# Reading a nanobody interface on a bacterial WGR domain-containing protein

The target is a bacterial WGR domain-containing protein, possibly a single domain of it: MAKRRRYLTARLPDGYVKTIGPTASPFTHYWRIVATLANGKTEVFWGHTATLAEAKRKRLALDDAARQRGWRDHRFEIVALEASDTPPE

The starting binder is a nanobody (VHH): EVQLLESGGGEVQPGGSLRLSCAASGFTVVFTSTHWYRQAPGKQREWVSTITFDGTAYYAESVKGRFTISRDNAKNTLYLQMSSLRAEDTAVYYCARDGMDDEDVYVWGQGTLVTVKP

This is the structural model for those sequences.
Amino acid sequence: MAKRRRYLTARLPDGYVKTIGPTASPFTHYWRIVATLANGKTEVFWGHTATLAEAKRKRLALDDAARQRGWRDHRFEIVALEASDTPPE
Amino acid sequence: EVQLLESGGGEVQPGGSLRLSCAASGFTVVFTSTHWYRQAPGKQREWVSTITFDGTAYYAESVKGRFTISRDNAKNTLYLQMSSLRAEDTAVYYCARDGMDDEDVYVWGQGTLVTVKP
Repeated sequence: MAKRRRYLTARLPDGYVKTIGPTASPFTHYWRIVATLANGKTEVFWGHTATLAEAKRKRLALDDAARQRGWRDHRFEIVALEASDTPPE
Repeated sequence: EVQLLESGGGEVQPGGSLRLSCAASGFTVVFTSTHWYRQAPGKQREWVSTITFDGTAYYAESVKGRFTISRDNAKNTLYLQMSSLRAEDTAVYYCARDGMDDEDVYVWGQGTLVTVKP
């Protein structure tokens, strides 16, 4: 499926806003992991997926991966991207 | 600090092939997507291809059927096999990885130049 170039914005419930673009990429969802690692340090990972189903598969895989790595805590957030022809704000 | 290094660029005739590599170093999270972008002189950087954490590949319409993205997680290396190259594929090619920590942008490599002779 071809996409025209546009800006893709994630808006999280805590007010964080992340915009990429302009891009023809097929992304529809943003994901974010906030993890407390075994050594107590906090790490944040984030990225995009082309479907909600892909993001949900990532969530399902995360619990095993976090356990294998000894993470003390983690949370996983998924939000839909909003497309626009102009940069937001 | 540089965490991604592209290689494999060069000059090629139309219809030719090249394989680009992107070596990752440092912490690499198997949960991330990795990407190829390109930038032709005077143009904005444009998305080319993405491979997701689970191995699903996506392509820009302009390269679909000609380019193949792949990844070897054991070697921390991303690949782009390019075939049936055209003059319009001439660009600096960048690999990128989803962000981490407080970065608001992808982590980018330095780029490798691909020139397709007219």

Residues are numbered sequentially along each chain, not by an antibody scheme. Every structure and binding outcome here is computed rather than measured.

## The site

The target offers a strand running through Val44, Phe45, Trp46 and His48, a helix carrying Glu54, Arg57, Lys58 and Leu62, and a loop containing Pro26 and Phe27. In the starting model, the binder's CDR3 lies along the strand, CDR1 and CDR2 meet the helix, and CDR2 and the framework cover the loop.

Each candidate is built on, and compared with, the current lead, which at first is the starting design.

## p.Gly99Leu

Placing leucine at position 99 in CDR3 is predicted to impair binding. The binder's Gly99 makes a backbone-to-backbone hydrogen bond with target Trp46, whereas the leucine candidate has no reliable bound arrangement. Such a bond brings the main chains close together, so there may be little room for a side chain.

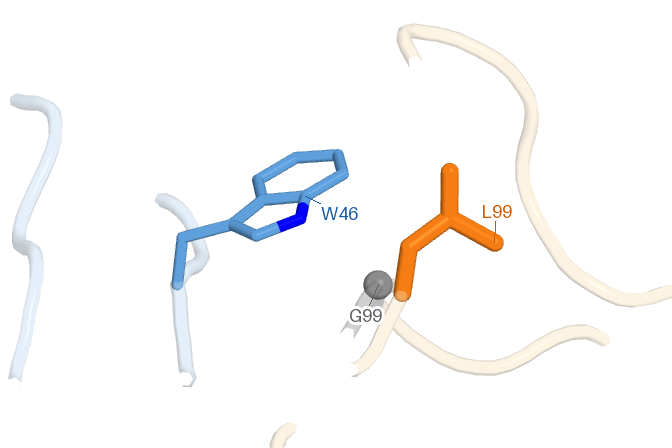
The p.Gly99Leu site beside target Trp46, with the old residue in gray, the new in orange and the target in blue. Throughout, dashed lines are the polar contacts of just the one model drawn; the text follows the consensus of the predictions, so the two can differ.

## p.Gly99Met

Methionine at the same position is also predicted to impair binding. It is unbranched and more flexible than leucine, yet the model cannot place this candidate with confidence. Flexibility apparently does not make up for added bulk near target Trp46.

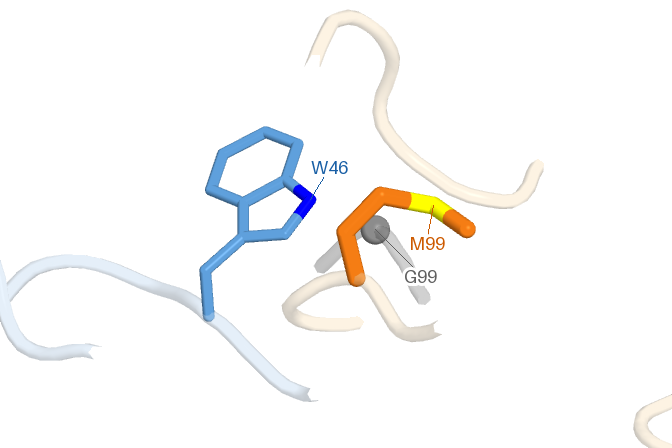
The p.Gly99Met mutation, shown with target Trp46.

## p.Gly99Phe

With p.Gly99Phe, the prediction is again impaired binding. A rigid aromatic ring replaces glycine's hydrogen, and no dependable complex emerges. Crowding of the backbone bond to target Trp46 is plausible, though it cannot be seen directly.

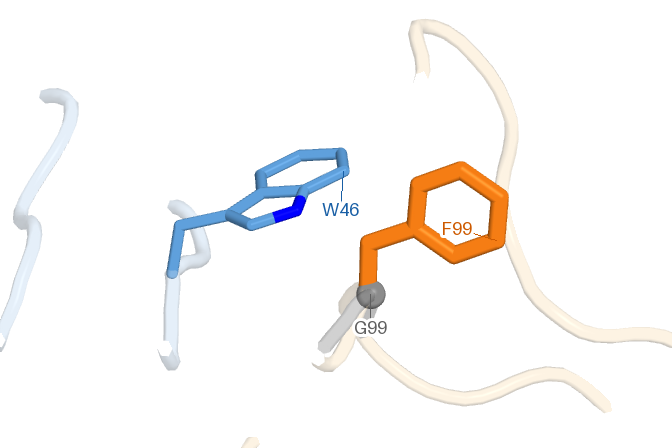
A close view of p.Gly99Phe and target Trp46.

## p.Phe31Tyr

Changing Phe31 to tyrosine in CDR1 leaves predicted binding about the same. The phenylalanine rests against target Leu62, Ala65 and Trp71. The more polar tyrosine gives up that packing but keeps the backbone hydrogen bond to target Lys58.

Elsewhere, binder Asp102 gains a salt bridge with target Arg32, and the backbone of binder Glu103 switches from target Trp46 to Lys18. Gains and losses may cancel, and the starting design remains the current lead.

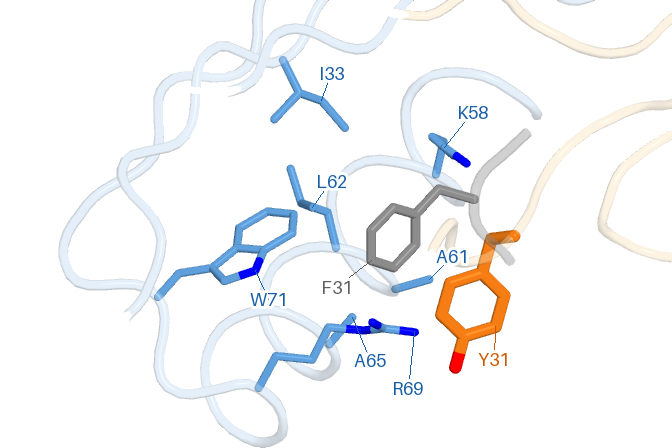
The p.Phe31Tyr mutation among target residues including Lys58, Leu62, Ala65 and Trp71.

## p.Phe53Trp

Tryptophan in place of CDR2's Phe53 makes little difference to predicted binding. The old ring lies against target Arg57 and Lys58, and the new one against Lys58 and Ala61. This face of the helix seems to accept either aromatic, with no reward for the larger one. The mutation is not kept.

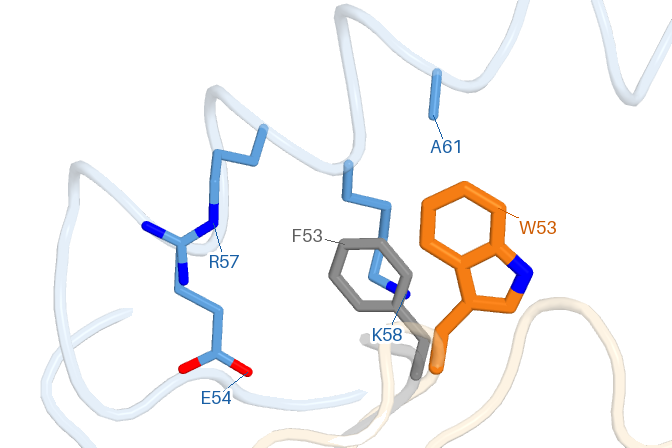
Target Glu54, Arg57, Lys58 and Ala61 around p.Phe53Trp.

## p.Thr52Gly

Trimming Thr52 to glycine in CDR2 is predicted to improve binding. Threonine presses against target Glu54, while glycine hardly reaches it. Farther away, binder Asp104 gains a salt bridge with target Lys18 and the backbone of binder Glu103 bonds to the same lysine, although binder Glu61 loses contact with target Ala2.

Removing a side chain may relieve crowding by the helix or let the loop settle differently. This candidate becomes the current lead, and Gly52 is carried forward.

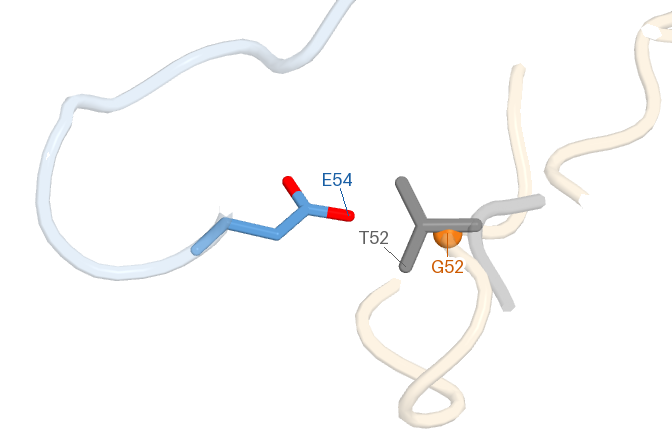
The p.Thr52Gly site next to target Glu54.

## p.Thr32Gln + p.Gly99Ile

Together, p.Thr32Gln + p.Gly99Ile are predicted to impair binding severely. In the current lead, CDR1's Thr32 only grazes target Lys58, and Gly99 bonds to target Trp46. The double mutant has no trustworthy placement. Earlier results make the branched isoleucine a likely cause, but its effect cannot be separated from the glutamine's.

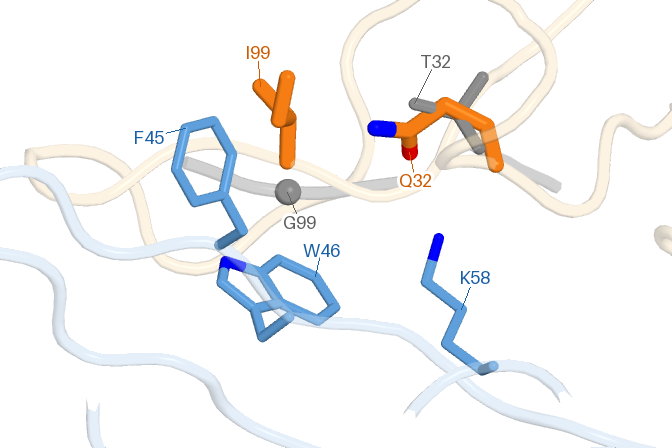
The p.Thr32Gln + p.Gly99Ile pair with target Phe45, Trp46 and Lys58.

## p.Gly99Arg

Arginine at position 99 is predicted to impair binding by a wide margin. The model finds no convincing replacement for the arrangement in which glycine pairs with target Trp46. Arginine is both long and charged, and would probably be hard to fit and keep hydrated against this aromatic stretch of strand.

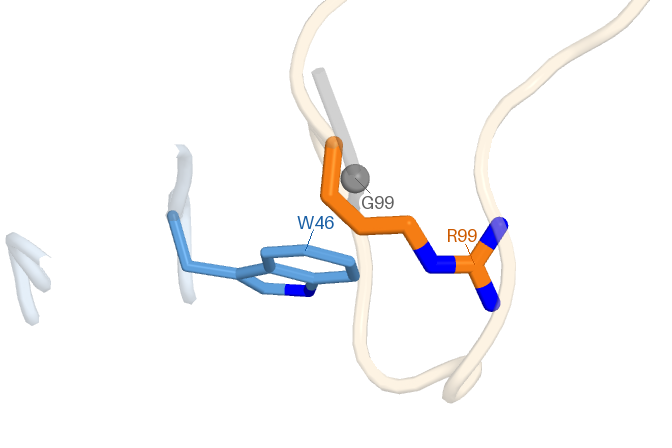
Target Trp46 alongside p.Gly99Arg.

## p.Tyr58Thr

Swapping CDR2's Tyr58 for threonine is predicted to impair binding. The tyrosine lies against target Pro26 and Ala50 and hydrogen-bonds to target Glu54. With threonine, the binder's position becomes uncertain. Threonine also has a hydroxyl, but it probably lacks the reach and flat surface to do the same work.

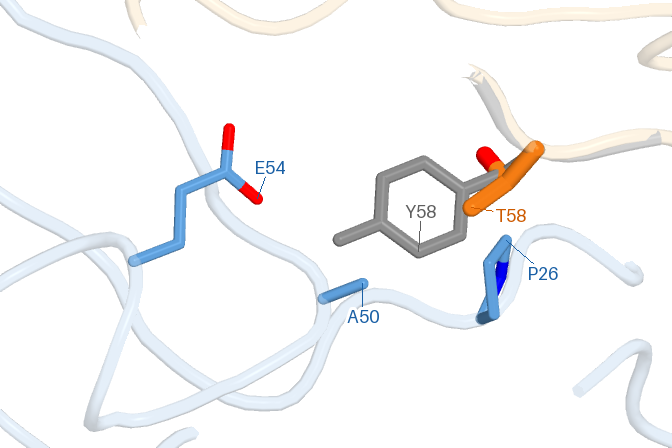
The p.Tyr58Thr variant laid onto the current lead's pose, with target Pro26, Ala50 and Glu54.

## p.Gly99Met on the Gly52 background

Tried with Gly52 in place, p.Gly99Met is still predicted to impair binding. Once more, a model with a backbone bond to target Trp46 gives way to one too uncertain to interpret. The change in CDR2 does not appear to make room in CDR3.

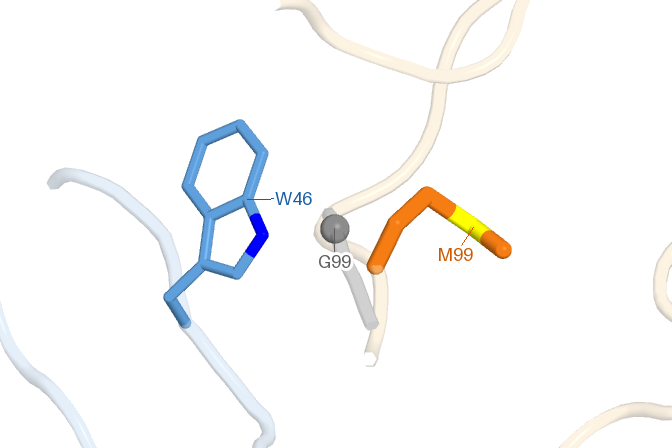
The p.Gly99Met site and target Trp46.

## p.Gly99Val + p.Tyr106Pro

The CDR3 combination p.Gly99Val + p.Tyr106Pro is predicted to impair binding sharply. Besides altering the glycine, it removes a tyrosine that sits against target Trp46 and His48 and hydrogen-bonds to the histidine. No credible complex results. Proline offers neither an aromatic ring nor a hydroxyl and restricts the backbone, so either mutation, or both, could be responsible.

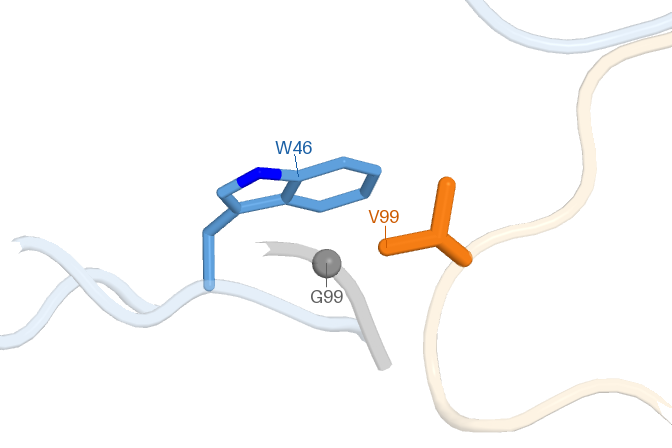
The p.Gly99Val mutation near target Trp46, with the variant laid onto the current lead's pose.

## p.Thr50Tyr + p.Asp101Tyr

Introducing tyrosines through p.Thr50Tyr + p.Asp101Tyr is predicted to improve binding. In CDR2, Thr50 contacts target Phe27. Tyr50 keeps that contact, extends to target Ala50 and Glu54, and hydrogen-bonds to the glutamate. In CDR3, Tyr101 preserves the backbone bond to target Val44 while removing a negative charge that sat close to target Glu43.

There are costs, including the salt bridge from binder Asp54 to target Arg57 and the backbone bond from binder Phe31 to target Lys58. Fuller packing and less repulsion may outweigh them, though this candidate cannot apportion the credit. Both tyrosines join Gly52 in the current lead.

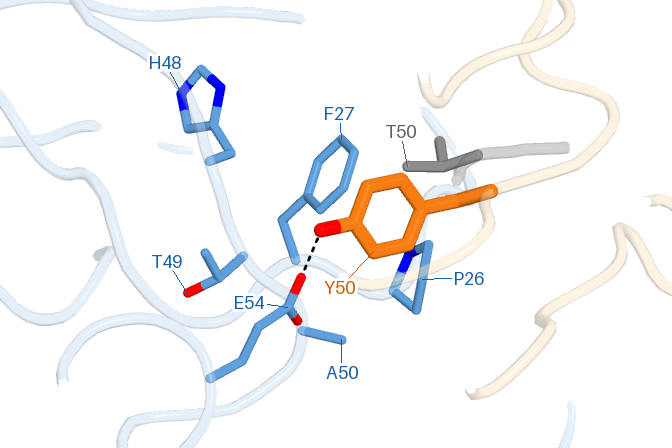
The p.Thr50Tyr mutation with target residues including Phe27, His48, Ala50 and Glu54.

## p.Gly99Phe on the Tyr50 and Tyr101 background

In this setting too, p.Gly99Phe is predicted to impair binding. This time the model can be read: the new ring meets target Phe45, but the backbone bond to target Trp46 disappears. So does the one between binder Tyr101 and target Val44, and binder Met100 shifts from target Phe45 to Trp46.

A side chain at position 99 seems to pry CDR3 away from its backbone pairing, an explanation that would fit every substitution tried there.

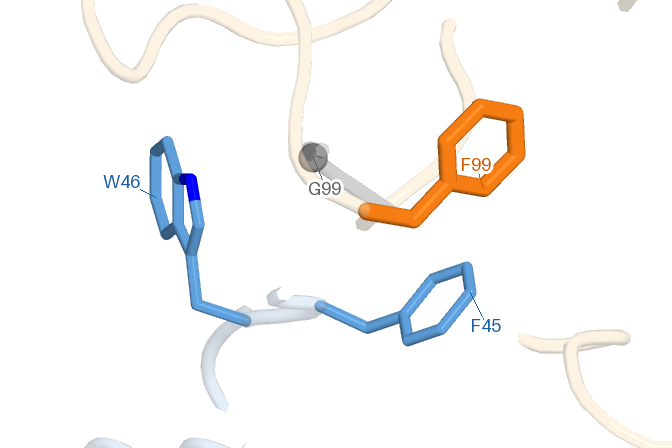
Target Phe45 and Trp46 beside p.Gly99Phe.

## p.Tyr50Val

Shortening Tyr50 to valine is predicted to impair binding. Valine touches target Pro26 and Phe27 but loses the contacts with target Ala50 and Glu54, including the hydrogen bond. The salt bridge from binder Asp54 to target Arg57 returns without making up the difference. Because Tyr101 is unchanged, the comparison suggests that Tyr50's reach matters in its own right, and the tyrosine stays.

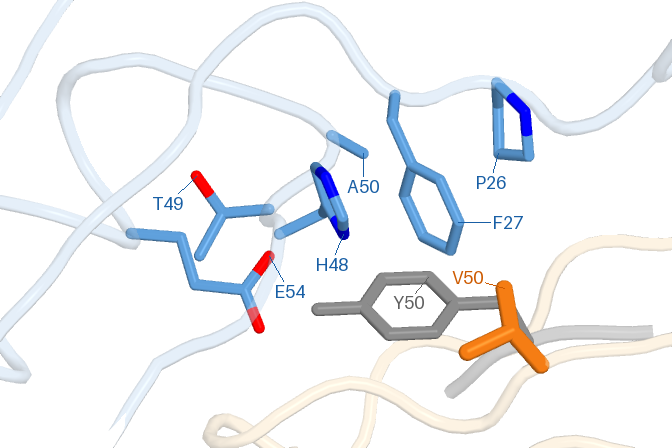
The p.Tyr50Val site with target residues including Pro26, Phe27, Ala50 and Glu54.

## p.Thr28Gln

Predicted binding is essentially unchanged by p.Thr28Gln. Both threonine and glutamine merely brush target Arg69, so this CDR1 position appears peripheral. The current lead keeps Thr28.

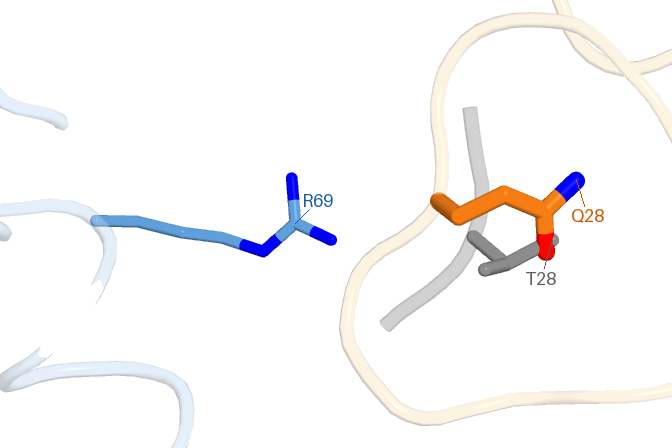
The p.Thr28Gln mutation and target Arg69.

## p.Val105Phe

Replacing CDR3's Val105 with phenylalanine is predicted to improve binding greatly. Its direct contacts do not explain why: valine skims target Lys18 and Trp46, and phenylalanine only skims Trp46.

Nearby, the backbone of binder Tyr101 gains a hydrogen bond to target Trp46, and binder Glu103 takes over from Asp104 in making a backbone bond to target Lys18. The ring may help shape CDR3, but that is an inference. This candidate becomes the current lead.

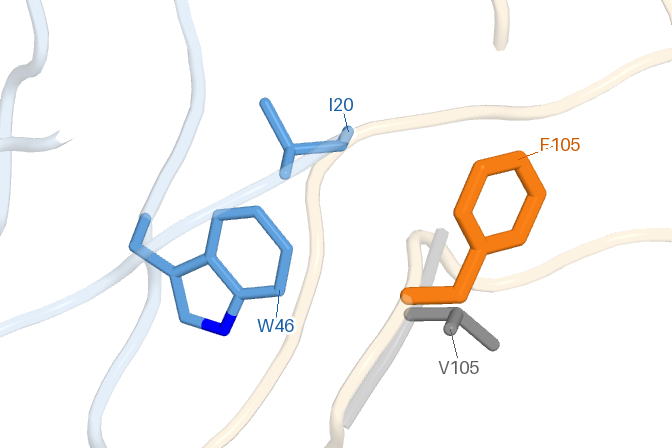
The p.Val105Phe mutation with target Ile20 and Trp46.

## p.Asp98Thr

Threonine in place of CDR3's Asp98 has no clear effect on predicted binding. Both residues rest against target Trp31, but only aspartate forms a salt bridge with target Lys58. That bridge may contribute little, as often happens when water competes for charged groups. The mutation is not carried forward.

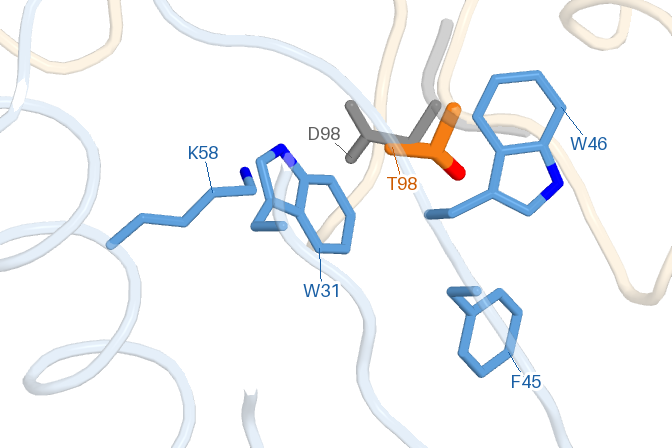
Target Trp31, Phe45, Trp46 and Lys58 around p.Asp98Thr.

## The final design

The best design overall carries p.Thr50Tyr + p.Thr52Gly + p.Asp101Tyr + p.Val105Phe. It is predicted to bind far better than the starting design, and its interface is modelled with confidence.

Its sequence is: EVQLLESGGGEVQPGGSLRLSCAASGFTVVFTSTHWYRQAPGKQREWVSYIGFDGTAYYAESVKGRFTISRDNAKNTLYLQMSSLRAEDTAVYYCARDGMYDEDFYVWGQGTLVTVKP

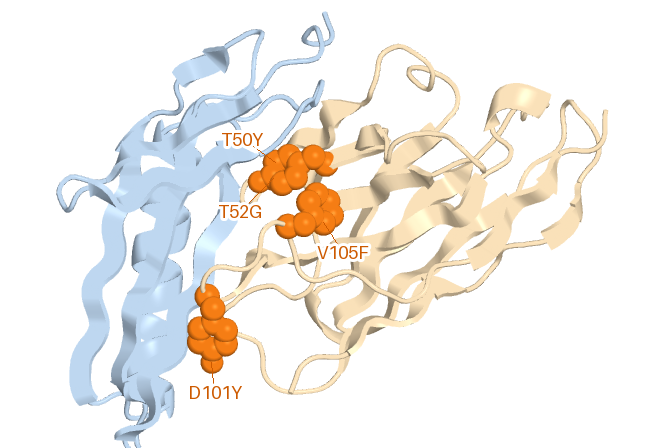
The whole final complex, with the target in pale blue, the binder in pale orange and the side chains that differ from the start as orange spheres.

## What this target wants from a binder

Along the target strand, the predictions favor close backbone pairing, with binder Gly99 bonded to target Trp46 and binder Tyr101 to target Val44. Binder Met100 and Tyr106 cover the neighboring target rings. Position 101 plausibly suits a neutral residue that can hydrogen-bond to target Glu43, as the final tyrosine does, though that mutation is never tested alone. At position 105, phenylalanine is strongly favored over valine despite little direct contact.

In CDR2, the predictions favor tyrosines at positions 50 and 58, long enough to span from the target's Pro26 and Phe27 toward its Ala50 and Glu54, with glycine at position 52. Position 53 accepts phenylalanine or tryptophan against the helix, and positions 28, 31 and 98 tolerate the alternatives tried.

The changes to avoid are small residues in place of those CDR2 tyrosines, possibly an acidic residue beside target Glu43, and above all added bulk at binder position 99, where every candidate with a side chain is predicted to bind worse.